The target is a cupin domain-containing protein from an unclassified Streptomyces, and the sequence used here may be a single domain of it. The site spans a patch of strands and the neighbouring loops, where nonpolar side chains lie among charged ones.

Target sequence: MAGLVRKNFDSADETRPFRDGTGRLDLLMTNGGPVGRAVFEPGWHWTEHVGPLVGTDRCTAAHTAYMVSGRMKIVMDDGESTEYAAGDFMEVAPGHDAWVVGDEACVVLDWTGFGDYAKPRSG

Starting nanobody: QVQLQESGGGLVQAGGSLRLSCAASERLSNIYKAGWFRQAPGREREFLAQILIKHNIKYYAESVKDRTTISRDNAKNTVYLEMNNLNADDTGIYFCAALKKARPGSGLDYDYWGQGTQVTVSS

Computed backbone of the complex, before any changes:
Amino acid sequence: MAGLVRKNFDSADETRPFRDGTGRLDLLMTNGGPVGRAVFEPGWHWTEHVGPLVGTDRCTAAHTAYMVSGRMKIVMDDGESTEYAAGDFMEVAPGHDAWVVGDEACVVLDWTGFGDYAKPRSG
Amino acid sequence: QVQLQESGGGLVQAGGSLRLSCAASERLSNIYKAGWFRQAPGREREFLAQILIKHNIKYYAESVKDRTTISRDNAKNTVYLEMNNLNADDTGIYFCAALKKARPGSGLDYDYWGQGTQVTVSS
């Protein structure tokens, strides 16, 4: 295992588009596991644009993430909700839905939950 | 409304390189994304590269990503395309495109287009 790793999301190890052109996830495979940069376009909604790809009703991944830009509403299965905005650190437990708020794209960096995110179930 | 003007086309020898410029009529900070496309005679318009201006996030068509760079200079309100190792299949009209505001839809959706600049690769 190399002591120094240099990678760039513009040359990502893997890219996974969301349904209907609503964004994409770029993944880097690092010594510490996958790290993602996602762009979520206005109108993006997890249950509409990602859920069908992974075959679940809700996002089951935990996330440790940073909101680089934009605004996003996240609602937990128990009804707890919050809106994240640019500059926010995010911890999100499994069992949630999410959608972009407003007319700006969201850019998110995530260290934990994107390994199977938007990965087609039967492929 | 955004006006786009491409320049830098012309005759290029096979194995050579091109550097195209796309001057925008307003500040790049007011533009969500810009892209480059090309069209050979009798063929459909082909996506080459896209840049999300604010965060300098870049996306390339798989077929050209190893030899292509998109960049921008905010001070000059200009987006650039560099492509190396040209061959006859690179001959065509190259178009700059822009989307002012993010919206739901295709990640390749653009509202404003330049007139194009001809690139001809001689063997």

All structures and binding outcomes here come from computer prediction, not measurement. Residues are numbered sequentially along each chain, with no antibody numbering scheme. Each candidate makes substitutions in the template, the best nanobody so far, and is compared with it.

## Candidate 1

The nanobody gets aspartate in place of Tyr32, leucine in place of Ile57 and asparagine in place of Ala102. Tyr32 (CDR1) hydrogen-bonds to target Glu41, Ile57 (CDR2) rests on target Arg37 and Val107, and Ala102 (CDR3) meets target Pro42.

Predicted binding after these substitutions is much weaker, and no reliable complex emerges. Aspartate may be repelled by target Glu41, though any of the three could be responsible.

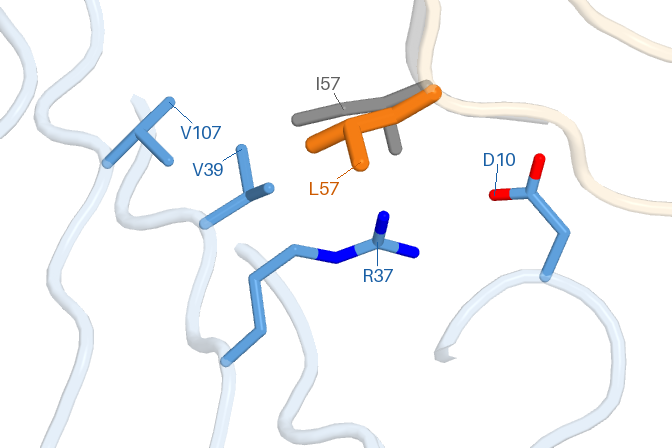
Leucine (orange) in place of Ile57 (gray), laid onto the template's pose, with target Asp10, Arg37, Val39 and Val107 (blue). Here and below, any dashes link polar atoms that lie close in one sampled model; the text goes by what most predictions agree on, which may be fewer bonds.

## Candidate 2

Aspartate goes in place of Ile57, threonine in place of Arg103 and histidine in place of Gly105. Ile57 lies against target Arg37 and Val107, while in CDR3 Arg103 grazes target Glu41 and Pro42, and Gly105 skims the target's Asp20 loop.

If these go ahead, the template is expected to remain by far the better binder. The candidate finds no dependable position, perhaps because aspartate cannot supply isoleucine's nonpolar packing.

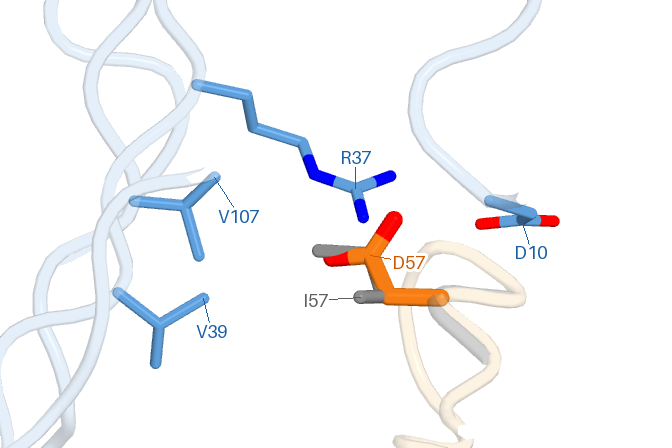
Aspartate in place of Ile57, overlaid on the template's pose near target Arg37, Val39 and Val107.

## Candidate 3

CDR3 takes arginine in place of Lys101, histidine in place of Arg103 and isoleucine in place of Gly105. Lys101 forms a salt bridge with target Asp103, and the other two touch the target only lightly.

This variant is predicted to be a much weaker binder than the template, and its placement is uncertain. Position 101 stays positive, so the cause may be shape, such as a branched side chain where glycine lets the loop bend.

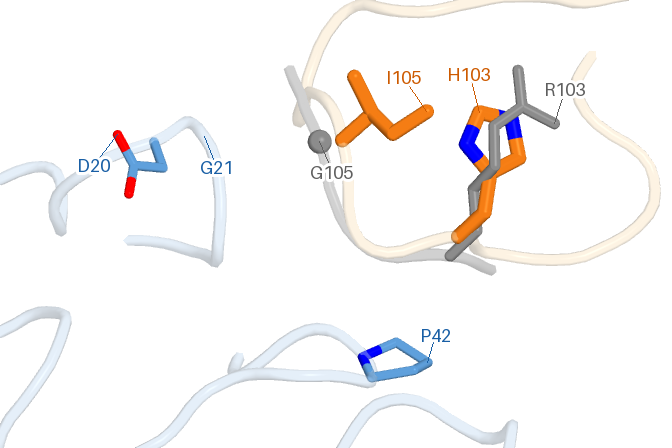
Isoleucine in place of Gly105 and histidine in place of Arg103, overlaid on the template's pose near target Asp20, Gly21 and Pro42.

## Candidate 4

Proline goes in place of Ala102, arginine in place of Pro104 and aspartate in place of Leu108. Ala102 and Pro104 both lean on target Pro42, Pro104 also meets target Gly43, and Leu108 makes no lasting contact.

Versus the template, the candidate is predicted to bind better, and it becomes the new template. Pro102 keeps the contact with target Pro42, Arg104 only grazes the target, and Asp108 stays clear. Nanobody Ser106 gains a hydrogen bond to target Glu41, while Lys101 loses its salt bridge. Proline may stiffen CDR3 helpfully, but its share cannot be separated.

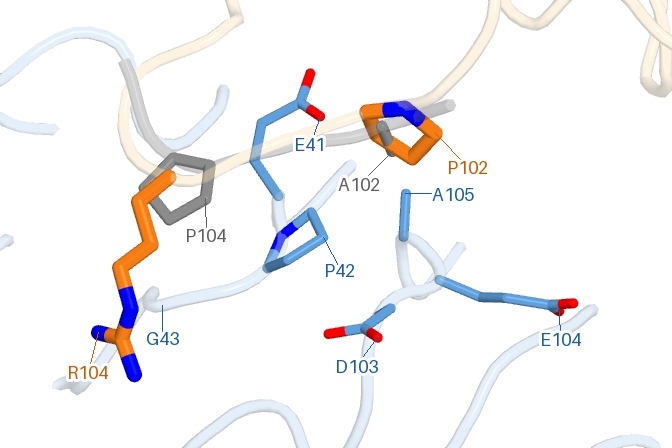
Proline in place of Ala102 and arginine in place of Pro104, near target Pro42, Gly43 and Asp103.

## Candidate 5

Arginine goes in place of both Asn56 and Pro102, and threonine in place of Gly107. Asn56 brushes target Asp10, Pro102 sits on target Pro42, and Gly107 makes a backbone-to-backbone hydrogen bond with target Gly21.

Modelled binding after this is far weaker, with no credible arrangement of the pair. Losing both a proline and a glycine may reshape CDR3.

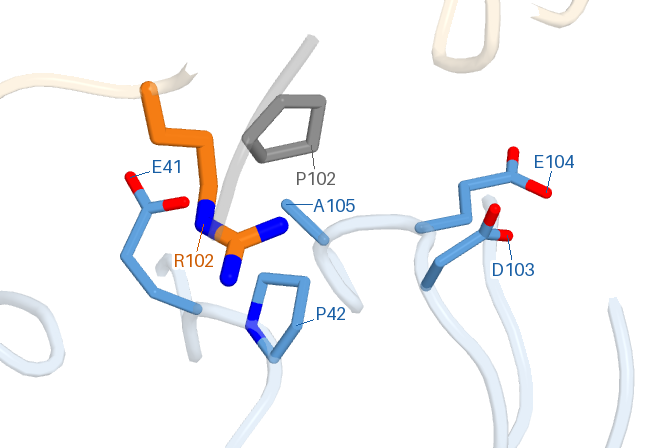
Arginine in place of Pro102, near target Glu41, Pro42 and Asp103.

## Candidate 6

The substitutions are aspartate in place of Asn30, proline in place of Lys58 and lysine in place of Ser106. Asn30 is away from the interface, Lys58 lies on target Asp10 and hydrogen-bonds to it through the backbone, and Ser106 hydrogen-bonds to target Glu41.

With these, the template is predicted to be outperformed by a wide margin, and all three carry forward. The nanobody shifts on the target. Pro58 still meets target Asp10 but makes its backbone hydrogen bond to target Arg24, Lys106 grazes target Asp20, and Asp30 stays clear.

Nanobody Lys33 gains a salt bridge with target Glu41, Ile57 reaches target Val39, and Gly105 pairs its backbone with that of target Pro42. The nanobody's Tyr32, Leu52 and His55 give up some packing. Proline cannot donate a backbone hydrogen bond, which may encourage this new seating.

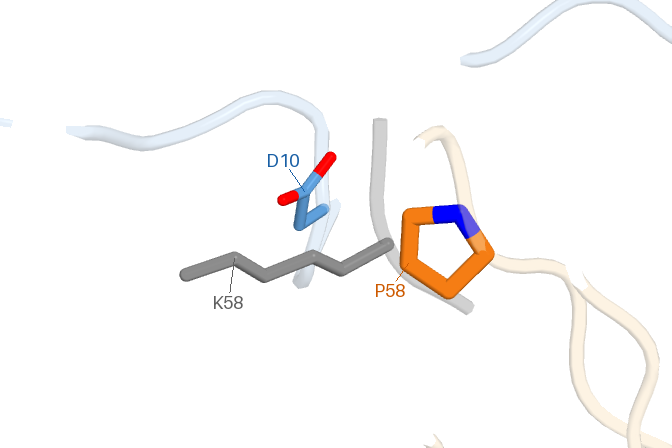
Proline in place of Lys58, beside target Asp10.

## Candidate 7

Valine goes in place of both Ala34 and Lys106, and tyrosine in place of Asp108. Ala34 makes no lasting contact, while the other two skim the target's Asp20 loop.

The variant is computed to be a far weaker binder than the template. Val106 still grazes target Asp20, and Val34 and Tyr108 stay off the target. Nanobody Gly105 loses its backbone bond to target Pro42, suggesting a disturbed CDR3.

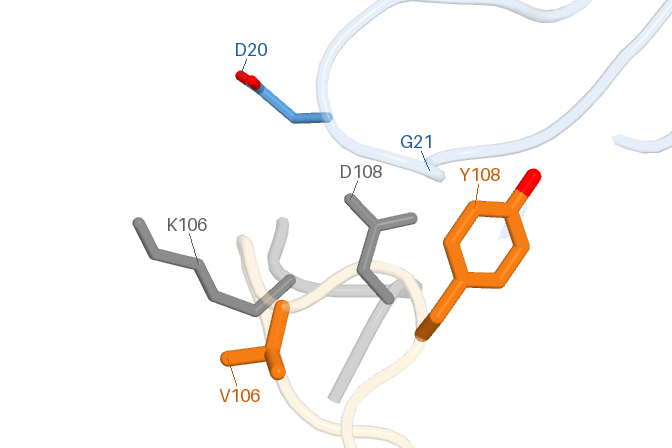
Tyrosine in place of Asp108 and valine in place of Lys106, near target Asp20 and Gly21.

## Candidate 8

Isoleucine goes in place of Leu52, histidine in place of Tyr59 and phenylalanine in place of Arg104. Leu52 brushes target Val39, Glu41 and Ala105, and Tyr59 covers target Thr15 and Arg24. Arg104 now rests on target Pro42 and Gly43, hydrogen-bonds to the backbone of target Gly102 and forms a salt bridge with target Asp103.

Versus the template, this is predicted to bind much worse. Ile52 changes little, and His59 hydrogen-bonds to target Arg24 but leaves Thr15. Phe104 packs in arginine's place without its polar bonds. Either loss may contribute.

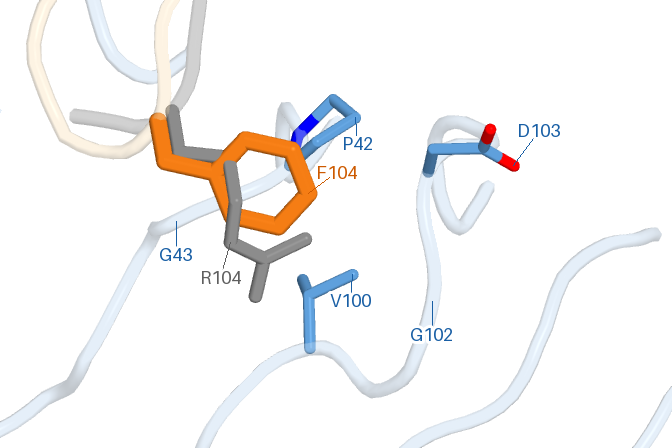
Phenylalanine in place of Arg104, near target Pro42, Gly43, Gly102 and Asp103.

## Candidate 9

Glutamine goes in place of Leu52, and lysine in place of both Asn56 and Arg104. Leu52 grazes the area around target Val39, Asn56 grazes target Asp10, and Arg104 bonds to target Gly102 and Asp103.

Predicted binding after these is much weaker. Gln52 and Lys56 remain marginal, and Lys104 keeps only the packing on target Pro42 and Gly43. The damage appears to spread, since nanobody Lys33 loses its salt bridge, His55 its packing on target Val107 and Gly107 its backbone bond, now to target Asp20.

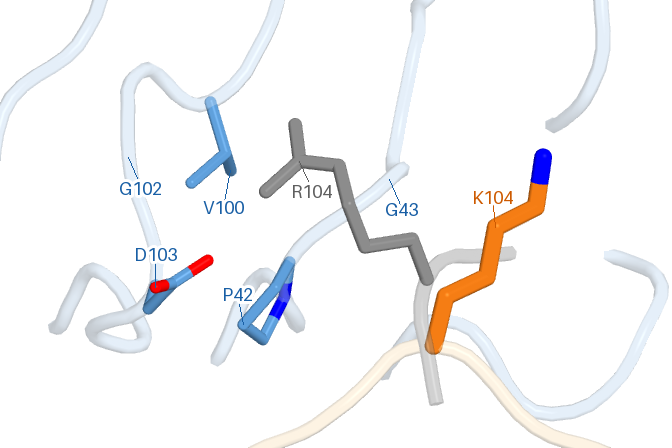
Lysine in place of Arg104, near target Pro42, Gly43, Gly102 and Asp103.

## Candidate 10

Arginine goes in place of Ile57, leucine in place of Tyr59 and isoleucine in place of Gly105. Ile57 nestles against target Arg37, Val39 and Val107, Tyr59 covers target Thr15 and Arg24, and Gly105 bonds to the backbone of target Pro42.

If these go ahead, the template is expected to stay far ahead as a binder. No trustworthy complex results. Arginine would bring positive charge to two valines and another arginine, probably a poor match.

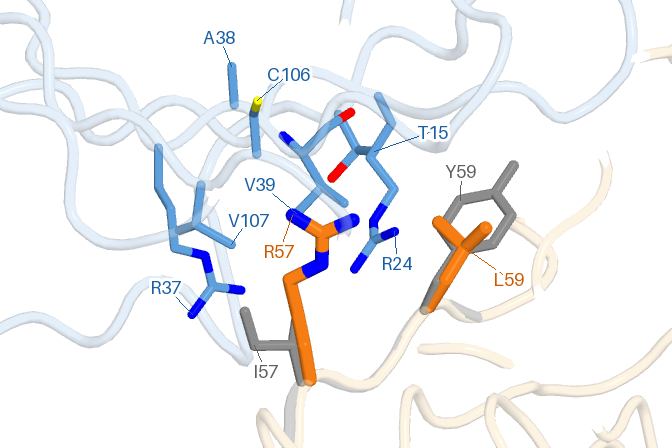
Arginine in place of Ile57 and leucine in place of Tyr59, overlaid on the template's pose near target Thr15, Arg24, Arg37 and Val39.

## Candidate 11

Lysine goes in place of Pro58, alanine in place of Pro102 and glutamate in place of Asp108. Pro58 contacts target Asp10 and Arg24, Pro102 sits on target Pro42, and Asp108 skims target Asp20 and Gly21.

This variant is modelled as a much weaker binder than the template. Ala102 keeps its contact and Glu108 has none. Lys58 returns its backbone bond to target Asp10, and nanobody Lys33 loses its salt bridge, which suggests a slide back toward the earlier seating.

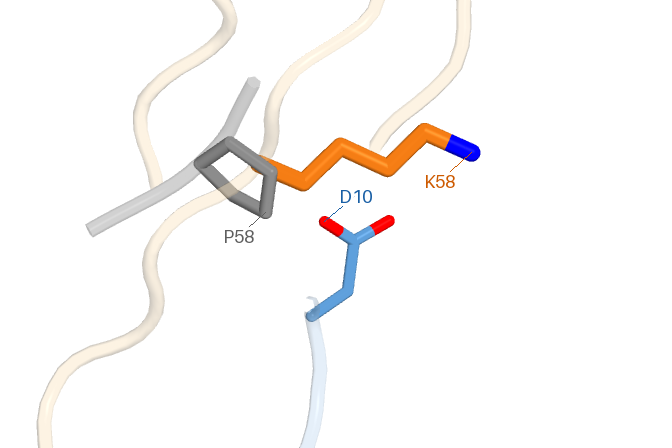
Lysine in place of Pro58, beside target Asp10.

## Candidate 12

CDR3 takes proline in place of Arg104, serine in place of Lys106 and tyrosine in place of Asp108. Arg104 bonds to target Gly102 and Asp103, while the other two brush the target's Asp20 loop.

Versus the template, the candidate is predicted to bind worse. Pro104 rests on target Pro42 and Gly43 without polar bonds, Ser106 loses contact, and Tyr108 grazes target Gly21. Nanobody Gly105 again loses its backbone bond when 106 and 108 change together, so that pair may help shape the loop.

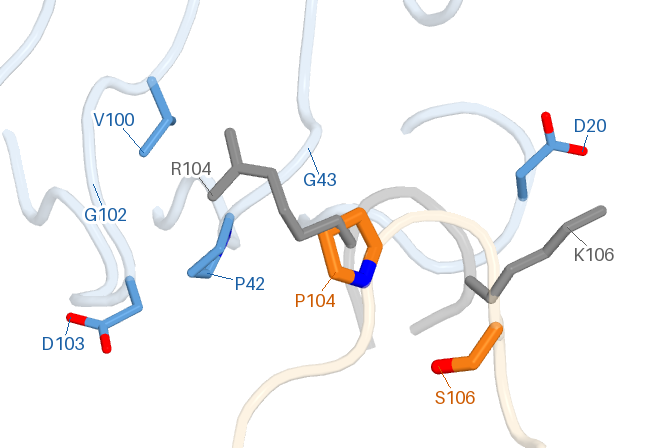
Proline in place of Arg104 and serine in place of Lys106, near target Asp20, Pro42 and Asp103.

## Candidate 13

Methionine goes in place of Ile57, glutamate in place of Arg104 and asparagine in place of Gly107. Ile57 lies on target Arg37, Val39 and Val107, Arg104 pairs with target Asp103, and Gly107 bonds to the backbone of target Asp20.

Computed binding after this is far weaker, and the pose is unresolved. Glutamate could be repelled by target Asp103, and flexible methionine may fit less snugly than isoleucine.

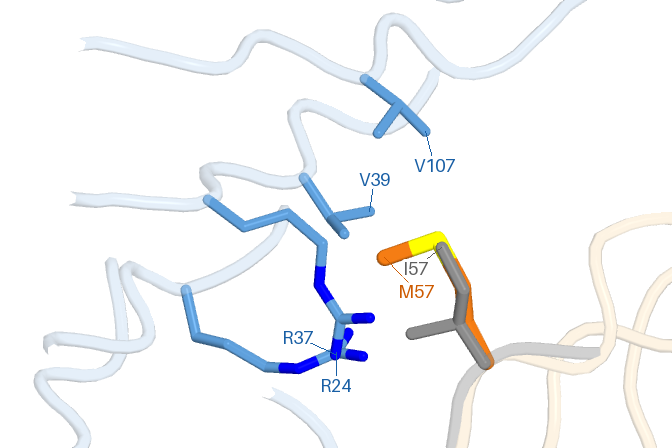
Methionine in place of Ile57, overlaid on the template's pose near target Arg37, Val39 and Val107.

## Candidate 14

CDR3 takes asparagine in place of Arg103, proline in place of Arg104 and lysine in place of Asp109. Arg103 brushes target Pro42, Arg104 bonds to target Gly102 and Asp103, and Asp109 makes no lasting contact.

With these, the template is predicted to be outperformed, and the candidate takes over that role. Asn103 and Pro104 only graze the target, and Lys109 stays clear, so contacts do not explain the gain. Arg104's salt bridge is evidently dispensable here. Pro104 also appears in candidate 12, so the accompanying substitutions seem to matter.

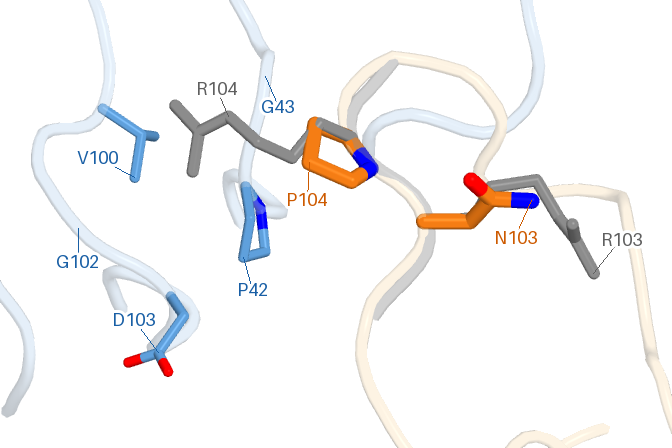
Proline in place of Arg104 and asparagine in place of Arg103, near target Pro42, Gly43 and Asp103.

## Candidate 15

Tyrosine goes in place of both His55 and Asp108, and lysine in place of Pro58. His55 hydrogen-bonds to target Ser69 and leans on target Val107, Pro58 contacts target Asp10 and Arg24, and Asp108 skims the target's Asp20 loop.

The variant is predicted to be a far weaker binder than the template. Both tyrosines pack and hydrogen-bond to target backbone, Tyr55 at target Ala105 and Tyr108 at target Pro42. However, Lys58 lacks the bond to target Arg24, and nanobody Gly105 and Gly107 lose their backbone bonds. The rings may gain their contacts by displacing more useful ones.

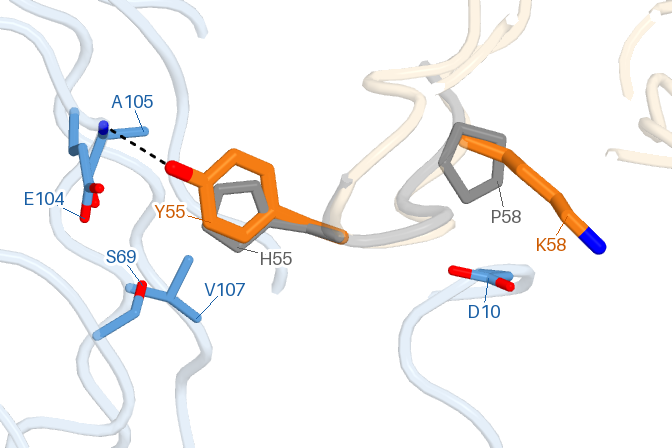
Tyrosine in place of His55 and lysine in place of Pro58, near target Asp10, Ser69 and Ala105.

## Candidate 16

Tyrosine goes in place of Leu52, and histidine in place of both Gly105 and Gly107. Leu52 grazes target Val39, Glu41 and Ala105, and the glycines bond to the backbone of target Pro42 and Asp20, respectively.

Versus the template, this is expected to bind worse. Tyr52 hydrogen-bonds to target Arg24 and Glu41, while nanobody Tyr32 loses its bond to that glutamate. His105 leaves the target, and His107 packs there and bonds to the backbone of target Pro42. These new contacts apparently do not repay the lost ones.

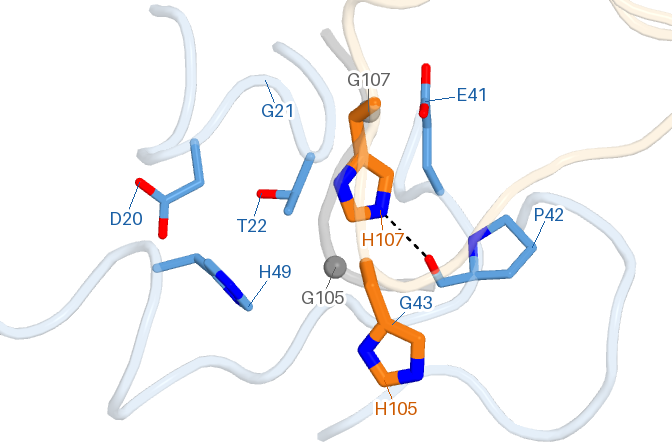
Histidines in place of Gly105 and Gly107, near target Asp20, Gly21, Glu41 and Pro42.

## Candidate 17

Arginine goes in place of Lys33, lysine in place of Leu52 and glycine in place of Asp108. Lys33 forms the salt bridge with target Glu41, Leu52 brushes that residue and target Val39, and Asp108 skims the target's Asp20 loop.

Predicted binding after these is much weaker, with no settled pose. Two long positive side chains may crowd each other near target Glu41.

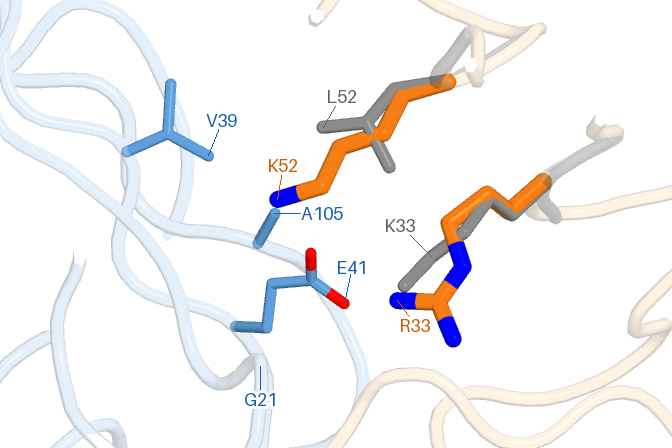
Lysine in place of Leu52 and arginine in place of Lys33, overlaid on the template's pose near target Val39, Glu41 and Ala105.

## Candidate 18

Tryptophan goes in place of Ile57, asparagine in place of Gly105 and glutamine in place of Gly107. Ile57 fits against target Arg37, Val39 and Val107, and both glycines bond to target backbone.

If these go ahead, the template is expected to remain much the better binder. The candidate cannot be placed reliably. Tryptophan may be too bulky, and the new CDR3 side chains may hinder the backbone's close approach.

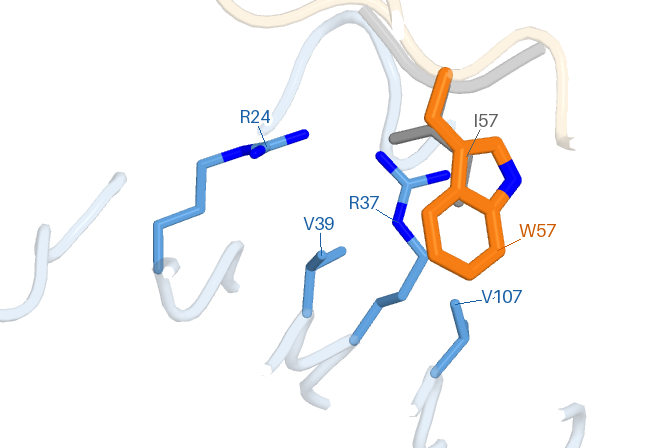
Tryptophan in place of Ile57, overlaid on the template's pose near target Arg37, Val39 and Val107.

## The resulting design

Candidate 14 is the best overall, with a confidently modelled interface and far better predicted binding than the starting nanobody. It carries Asp30, Pro58, Pro102, Asn103, Lys106, Asp108 and Lys109, and position 104 is back to its original proline.

Final sequence: QVQLQESGGGLVQAGGSLRLSCAASERLSDIYKAGWFRQAPGREREFLAQILIKHNIPYYAESVKDRTTISRDNAKNTVYLEMNNLNADDTGIYFCAALKKPNPGKGDKYDYWGQGTQVTVSS

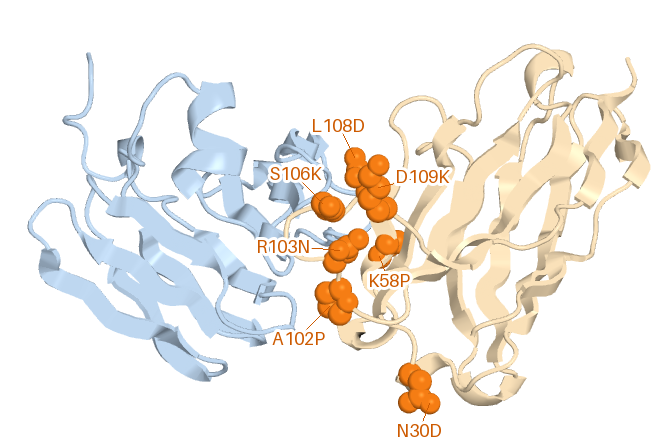
The whole final complex, with the target pale blue, the nanobody pale orange and side chains that differ from the start as orange spheres.

## What the target wants

In CDR2, the predictions favor a compact, branched, nonpolar residue at 57, against target Arg37, Val39 and Val107. Every candidate that replaces Ile57 loses a reliable pose, although always with other substitutions present. They also favor proline at 58, whose backbone bonds to target Arg24, and tyrosine at 59, covering target Thr15 and Arg24. Nanobody His55 supplies a hydrogen bond to target Ser69.

Acidic target residues are met by complementary partners: nanobody Tyr32 and Lys33 at target Glu41, and nanobody Lys54 at target Glu104. In CDR3, the predictions favor proline at 102, against target Pro42, and glycines at 105 and 107, which bond backbone to backbone with target Pro42 and Asp20.

They argue against adding side chains at those glycines, restoring lysine at 58, placing acidic residues opposite the target's acidic ones, and gaining bulky aromatic contacts at the expense of backbone hydrogen bonds.